The surface covered by this binder lay along a helix of the target, an archaeal DUF5655 domain-containing protein, and a neighbouring β-strand. It mixed nonpolar and aromatic side chains with polar and charged ones. The binder was a 118-residue nanobody, numbered here sequentially along its chain. Every structure and every effect on binding described below came from computation, not experiment.

The target sequence was: MSKSLNDIYDKLINALYLKYKHIIKRVTSQYRGNRIIKVRIIFLDNSFLDIFWSSSGKYSLHWERRHIDNTLYRYDNAPHWKDIPTFPKHFHNGSEDNVTISNLPDNPFEAIMQFLDFIAHMLMKK

The starting nanobody was: QVQLQESGGGLVQPGGSLRLSCAASGSTSSIYYMGWYRQVPGKERELVATINNNFLERFADSARGRFTISRGNAKNTVYLQMNNLKPEDTAVYYCWSRGLFRSSPETWGQGTQVTVSS

Predicted structure:
């Protein structure tokens, strides 16, 4: 069993405060019992990142922007795109239909931090 | 050690409002989260709302939309604004605090009675 979002949650919340508070409006968390199963990070521009990462290694990191500029960015490993060299890992780059390779690390904390760096860079330009 | 002191409880009519306050003293630098739980006699304490040092809020479903939570200037005080109160909100309300990690020791206040009479 690999680490889940629940396993890294406290470390993630601390990292959001220390590194990303300047772009974050609000964070919300979804629980099943006492376990965290989903985190939503709402950014200052009202886009949001939904984070899911199970102990089985299934994950989705979805940055939603369709209400702003009609784009979305998502890393996930649902086994739907067999022709992608990083199968089952893939990246929806700007739209659902634009599926490319995923270079995310397999470690959930590292992967989430890498995607947050990408988001922060995108939010800072223009 | 941390000590928590609640105030603001009392008797209110259905549909009314109350504002609970909690002040922390002692080793307050160890506090990351503050919040409120409530307990009806014969039942376990249940979450009402929590807030961290910056921007993370959590609400029980029964409180969402009716209650708001906030921290004071020095982050050593937490407030619970309760609007549109219902008889089922009648309980002892406890201030609660904890450090960053879920394994951190919890601290509880003495409790303040909220009674919503029909």

In the starting model, the binder's CDR2 loop spanned helix and strand, with F55 and L56 on a largely nonpolar target patch formed by I13, L16, Y17, I24 and V27. CDR3 lay along the helix, near target N6, D10 and N14. Each trial made one or two swaps in the best design so far and was compared with it.

In trial 1, the predicted outcome of F55V/L100Y for engagement of the target was a large loss. F55 in CDR2 had rested on target L16, Y17, I24 and V27, and L100 in CDR3 on target N14. The variant could not be placed reliably. Valine may have been too short to span the patch, but the bulkier tyrosine could also have contributed.

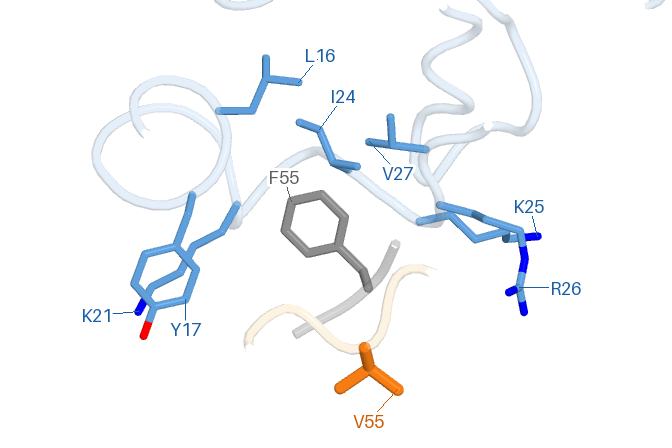
F55V is laid onto the earlier pose near target L16, Y17, I24 and V27, with the old side chain gray, the new one orange and the target's residues blue. Only one of the repeated predictions is pictured each time, with dashes for its possible hydrogen bonds; a bond that most other predictions lack is treated as absent in the text.

Trial 2, Y33F/L56G, greatly weakened predicted binding. Y33 in CDR1 had only grazed target I13, whereas L56 had sat against both I13 and V27. No dependable complex emerged. Glycine removed a nonpolar side chain and probably loosened the backbone, though the loss of the tyrosine hydroxyl could not be cleared of blame.

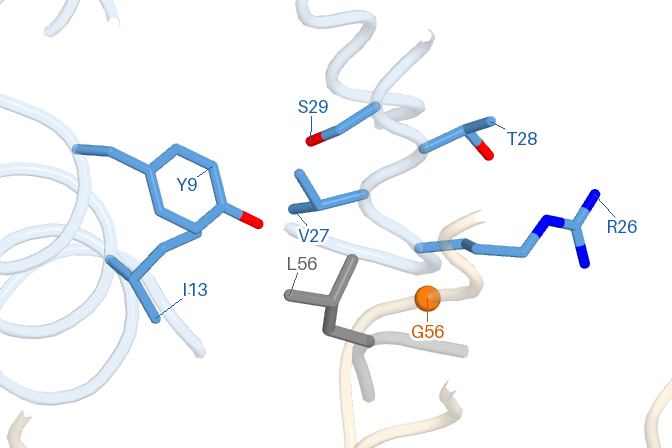
L56G is shown with target I13 and V27.

Trial 3, N52F, was predicted to favor complex formation strongly. The asparagine in CDR2 had hardly reached target I13, but phenylalanine lay against I13, N14 and Y17. A broad nonpolar ring probably covered helix surface that the small amide had left open. This variant became the best design so far.

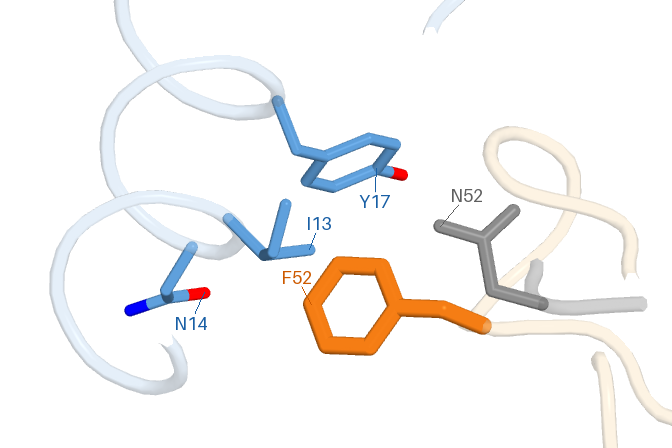
N52F is shown with target I13, N14 and Y17.

In trial 4, predicted affinity after F52A stood far below that of the best design so far. With the ring on target I13, N14 and Y17 cut back to a methyl group, the model found no convincing placement. Nonpolar character alone was apparently insufficient here without the size to reach the helix.

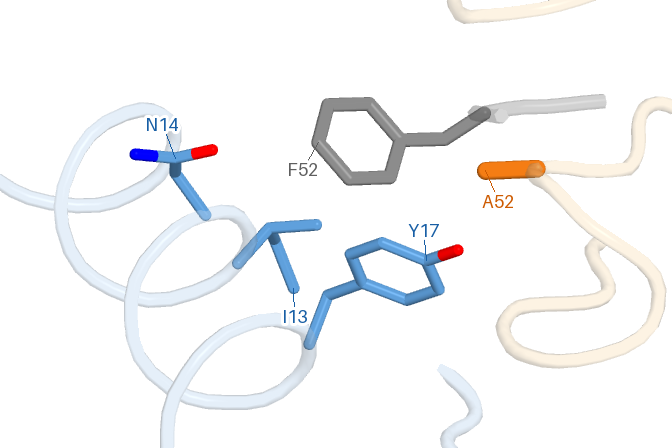
F52A is shown with target I13, N14 and Y17.

If I had to sum up the prediction for trial 5, F55N, it would be "much worse". Binder F55 had been touching target L16, Y17, K21, I24 and V27, and the asparagine variant had no trustworthy pose. Burying an amide costs it hydrogen bonds to water, and this mostly greasy patch probably offered little in return.

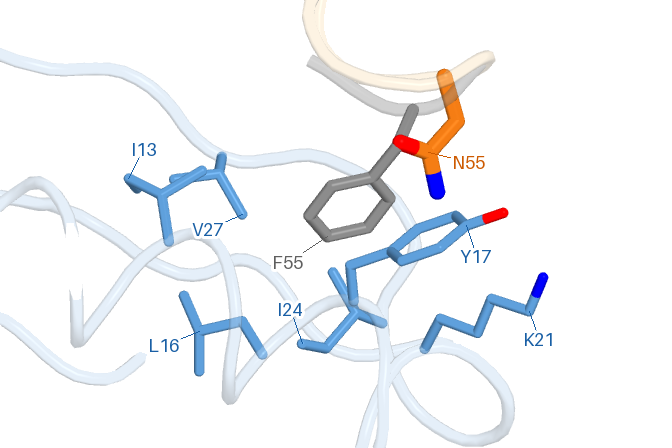
F55N is laid onto the earlier pose beside target L16, Y17, K21, I24 and V27.

In trial 6, given R102A, predicted binding dropped. This CDR3 arginine had made hydrogen bonds to target N6, including its backbone, leaned on Y9 and D10, and formed a salt bridge with D10. Alanine kept only the bond from its own backbone to D10. The binder shifted: Y33 bonded to target D10, F55 reached target I13, and R58 bonded to the backbone of target G33. These gains apparently fell short of replacing the arginine.

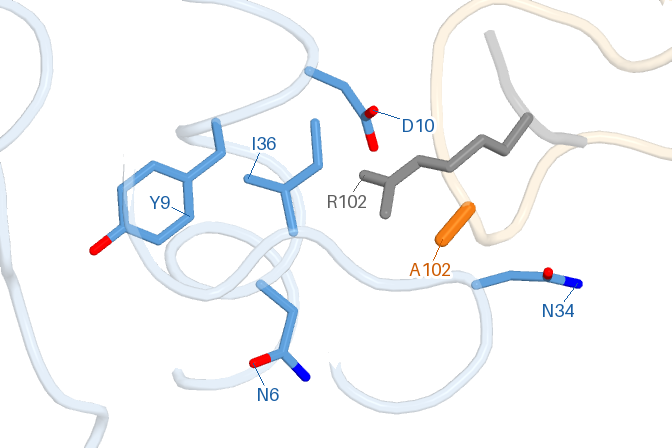
R102A is shown with target N6, Y9 and D10.

In trial 7, the modelled outcome of F55L was a loss. Leucine kept target Y17, I24 and V27 but gave up L16 and K21. It added a backbone hydrogen bond with V27, and binder L56 reached target T28, yet the design still fell behind. Leucine had suitable chemistry for the patch but seemed to fill it less well than the ring.

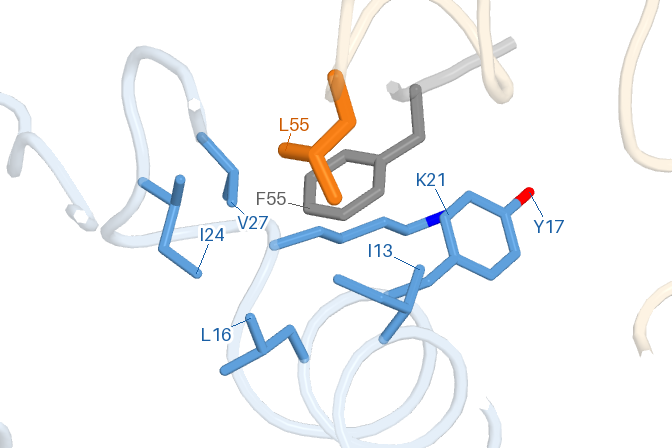
F55L is shown with target L16, Y17, K21, I24 and V27.

Trial 8, R58K/R102A, sharply weakened predicted binding. R58 in CDR2 had lain against target Y31, while R102 had held target N6 and D10. The pair left no reliable pose. R102A alone had cost less, so lysine seemed to add to the damage in this setting, for reasons the contacts did not reveal.

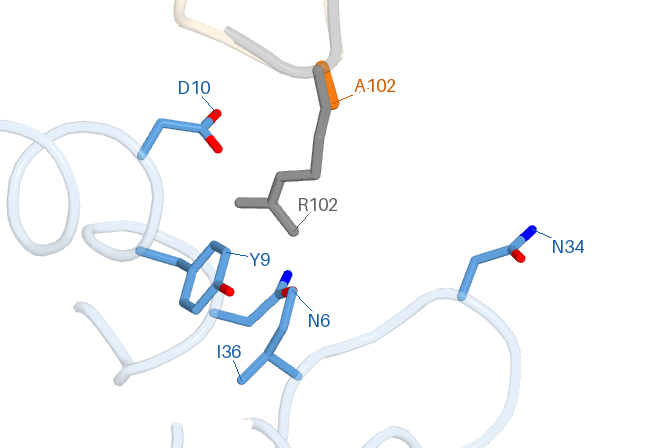
R102A is laid onto the earlier pose beside target N6, Y9 and D10.

Trial 9, R102L, likely disfavored complex formation, and by a wide computed margin. Leucine could offer neither charge to target D10 nor side-chain hydrogen bonds to N6, and the binder could not be positioned with confidence. It fared worse than alanine, perhaps because it pushed branched, nonpolar bulk into a polar site.

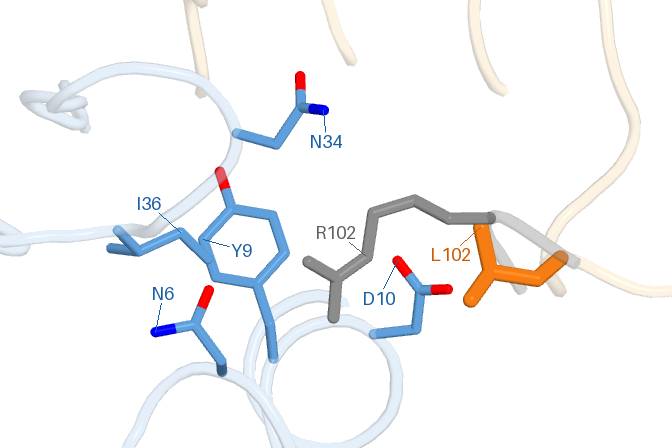
R102L is shown with target N6, Y9 and D10.

In trial 10, predicted affinity after L56A/R58K stood above that of the best design so far. Alanine still touched target I13 and V27, while lysine lay against Y9, S29, Y31 and I36, where arginine had met only Y31. The pose shifted, so that binder Y33 bonded to target D10, framework L47 met target Y31, and F55 paired its backbone with target V27. In exchange, binder N53 left target Y17, and R102 lost a hydrogen bond to N6 and its packing against D10.

The smaller residue at 56 may have let CDR2 settle against the strand in a way that suited lysine. Neither swap was tested alone, so the credit belonged to the pair, and both were carried forward.

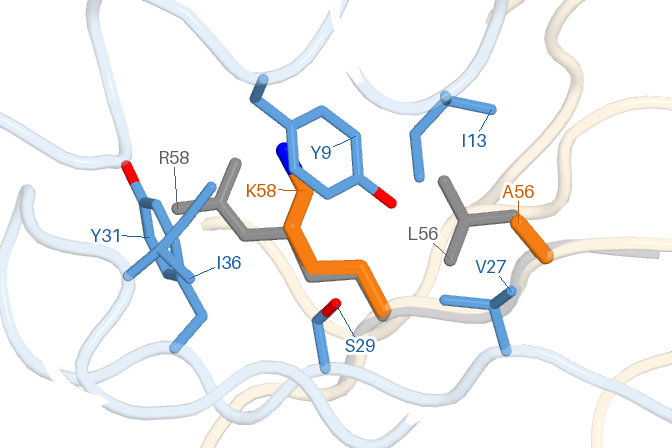
L56A/R58K is shown with target Y9, I13, V27, S29, Y31 and I36, the old binder laid onto the new pose.

Put briefly, the prediction for trial 11, F55K/F101Y, was "far worse". F55 had covered the nonpolar patch and paired with the backbone of target V27, while F101 in CDR3 had rested on target D10. No credible complex remained. A charge among nonpolar residues, close to target K21, was the likelier cause, although this trial could not separate the swaps.

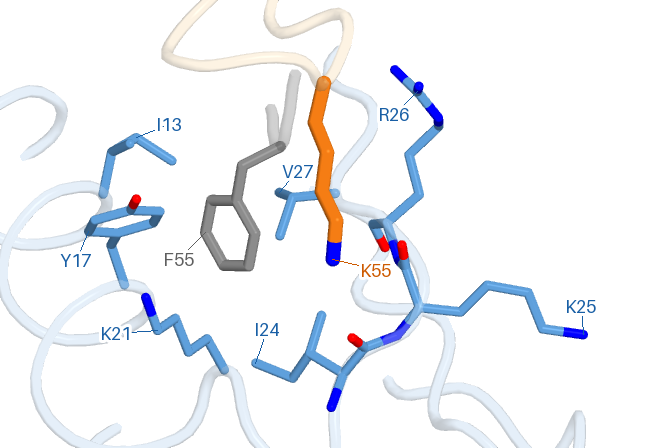
F55K is laid onto the earlier pose near target Y17, K21, I24 and V27.

In trial 12, with R98N/F101L, computed binding fell. Both CDR3 residues had engaged target D10, R98 through a salt bridge and F101 through packing. Neither replacement kept a lasting contact. Losing the charge pair, the ring's cover or both plausibly explained the decline.

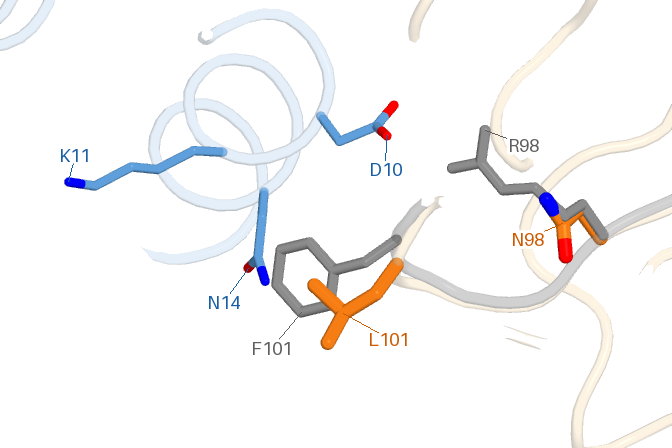
R98N/F101L is shown with target D10, K11 and N14.

In trial 13, the predicted outcome of N54E was essentially no change. The CDR2 asparagine had merely brushed target R26, and glutamate made no consistent contact. An opposite charge in the neighbourhood did not guarantee a salt bridge, and the swap was not kept.

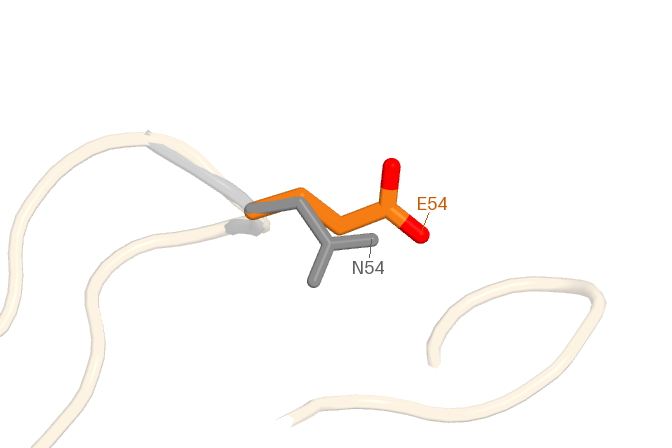
N54E is shown, with no target residue close enough to be drawn.

Trial 14, Y32K/N54D, strengthened predicted binding. Y32 in CDR1 had touched target I13 at the start but by now had no stable contact, and N54 only skimmed target R26. Neither new side chain held the target. Their neighbours gained instead, binder Y33 packing against target D10 and N53 returning to target Y17. An indirect effect on loop shape was possible, but the contacts did not establish a cause. Both swaps entered the best design so far.

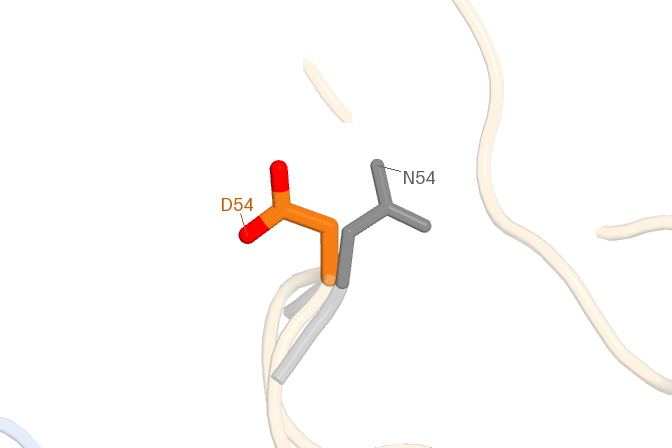
N54D is shown, with no target residue near enough to appear.

Trial 15, F52I/R102G, was predicted to disfavor complex formation heavily. Isoleucine kept target I13 but lost the ring's contact with Y17. Glycine lost all of the hydrogen bonds that R102 then made to target N6 and D10. Binder F101 picked up target K11, but N53, K58 and D61 lost packing against target Y17, Y9 and R32, respectively. Both positions had already proved sensitive, so either swap could have mattered.

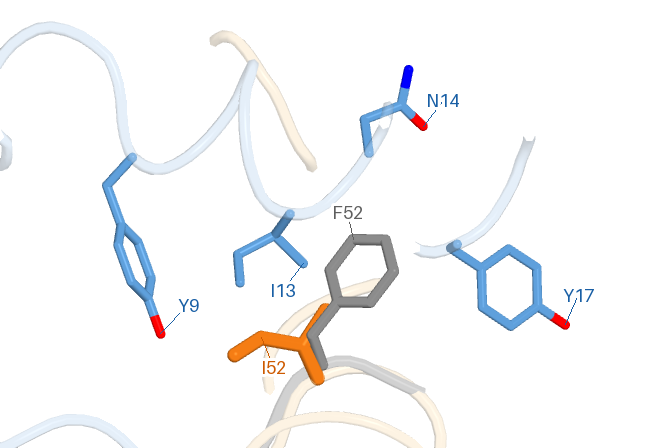
F52I is shown with target I13, N14 and Y17.

In trial 16, modelled affinity after A56S stood far below that of the best design so far. Serine touched the same target residues as alanine, I13 and V27, so the contacts alone did not explain the fall. A reasonable inference was that its hydroxyl was buried against nonpolar groups without a partner. Leucine and alanine, which had both been accommodated here, carried no such cost.

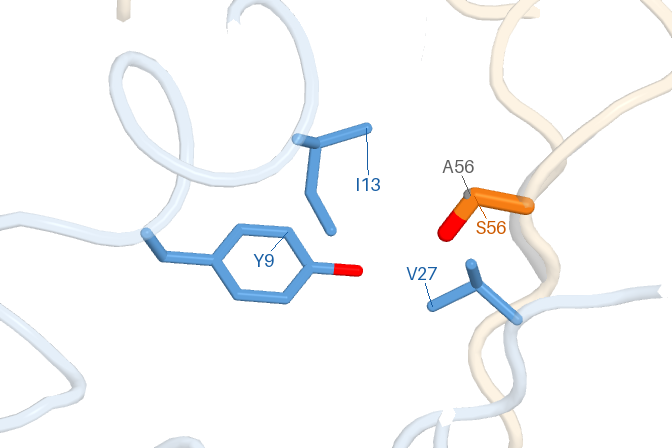
A56S is shown with target Y9, I13 and V27.

In a word, the prediction for trial 17, F101Y, was "neutral". Tyrosine rested on target D10 as phenylalanine had, although binder R102 lost its bond to the backbone of target N6. The swap was not kept, but its harmlessness here pointed to F55K as the main problem in trial 11.

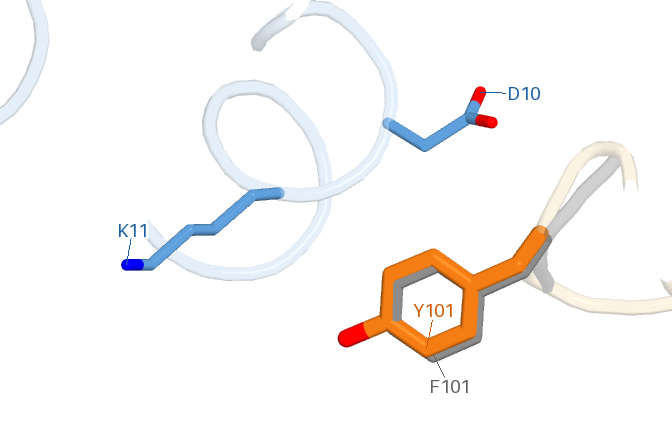
F101Y is shown with target D10 and K11.

In trial 18, given F55L/F101R, predicted binding dropped steeply. Leucine kept most of the patch and the backbone bond to target V27, but lost K21. Arginine scarcely reached target D10, despite their opposite charges. Binder E57 and R64 gained hydrogen bonds to target S29, while E57 lost its salt bridge with target R26 and K58 left target Y9 and S29. F55L had hurt on its own in an earlier design, and removing the second ring may have deepened the loss.

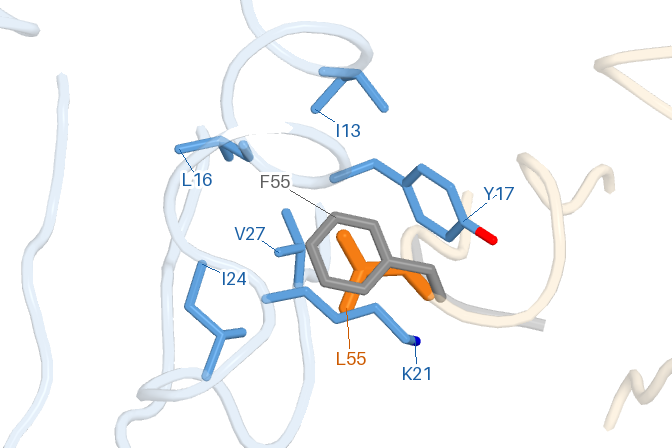
F55L is shown with target L16, Y17, K21, I24 and V27.

The best design overall was the one from trial 14, carrying Y32K/N52F/N54D/L56A/R58K. It had a confidently modelled interface and was predicted to bind far better than the start.

Its sequence was: QVQLQESGGGLVQPGGSLRLSCAASGSTSSIKYMGWYRQVPGKERELVATIFNDFAEKFADSARGRFTISRGNAKNTVYLQMNNLKPEDTAVYYCWSRGLFRSSPETWGQGTQVTVSS

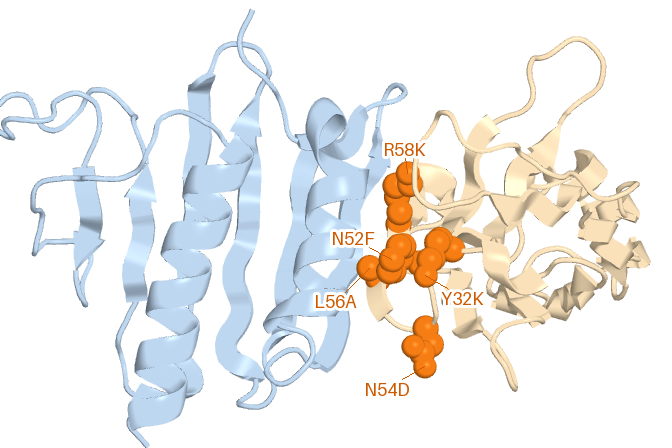
The whole final complex is shown with the target pale blue, the binder pale orange and the side chains that differ from the start as orange spheres.

On this target, the predictions favored a nonpolar core built from CDR2. Phenylalanine suited binder position 52, over target I13 and Y17, and position 55, over target L16, Y17, K21, I24 and V27. Position 56 called for a nonpolar side chain against target I13 and V27, best as alanine combined with K58, which lay across target Y9, S29, Y31 and I36. Beside this core, binder F55, E57, F59 and D61 formed backbone hydrogen bonds along the target strand, and E57 and D61 made salt bridges with target R26 and R32, though those two positions were never varied.

Around target N6 and D10, the predictions favored polar partners: arginine at binder position 102 for hydrogen bonding, supported by Y33 and the R98 salt bridge, with either phenylalanine or tyrosine at 101. Positions 32 and 54 accepted charged residues without holding the target directly. The changes the predictions counted against were shrinking the rings at 52 and 55, putting polar or charged groups at 55, adding even a hydroxyl at 56, and removing the arginine at 102.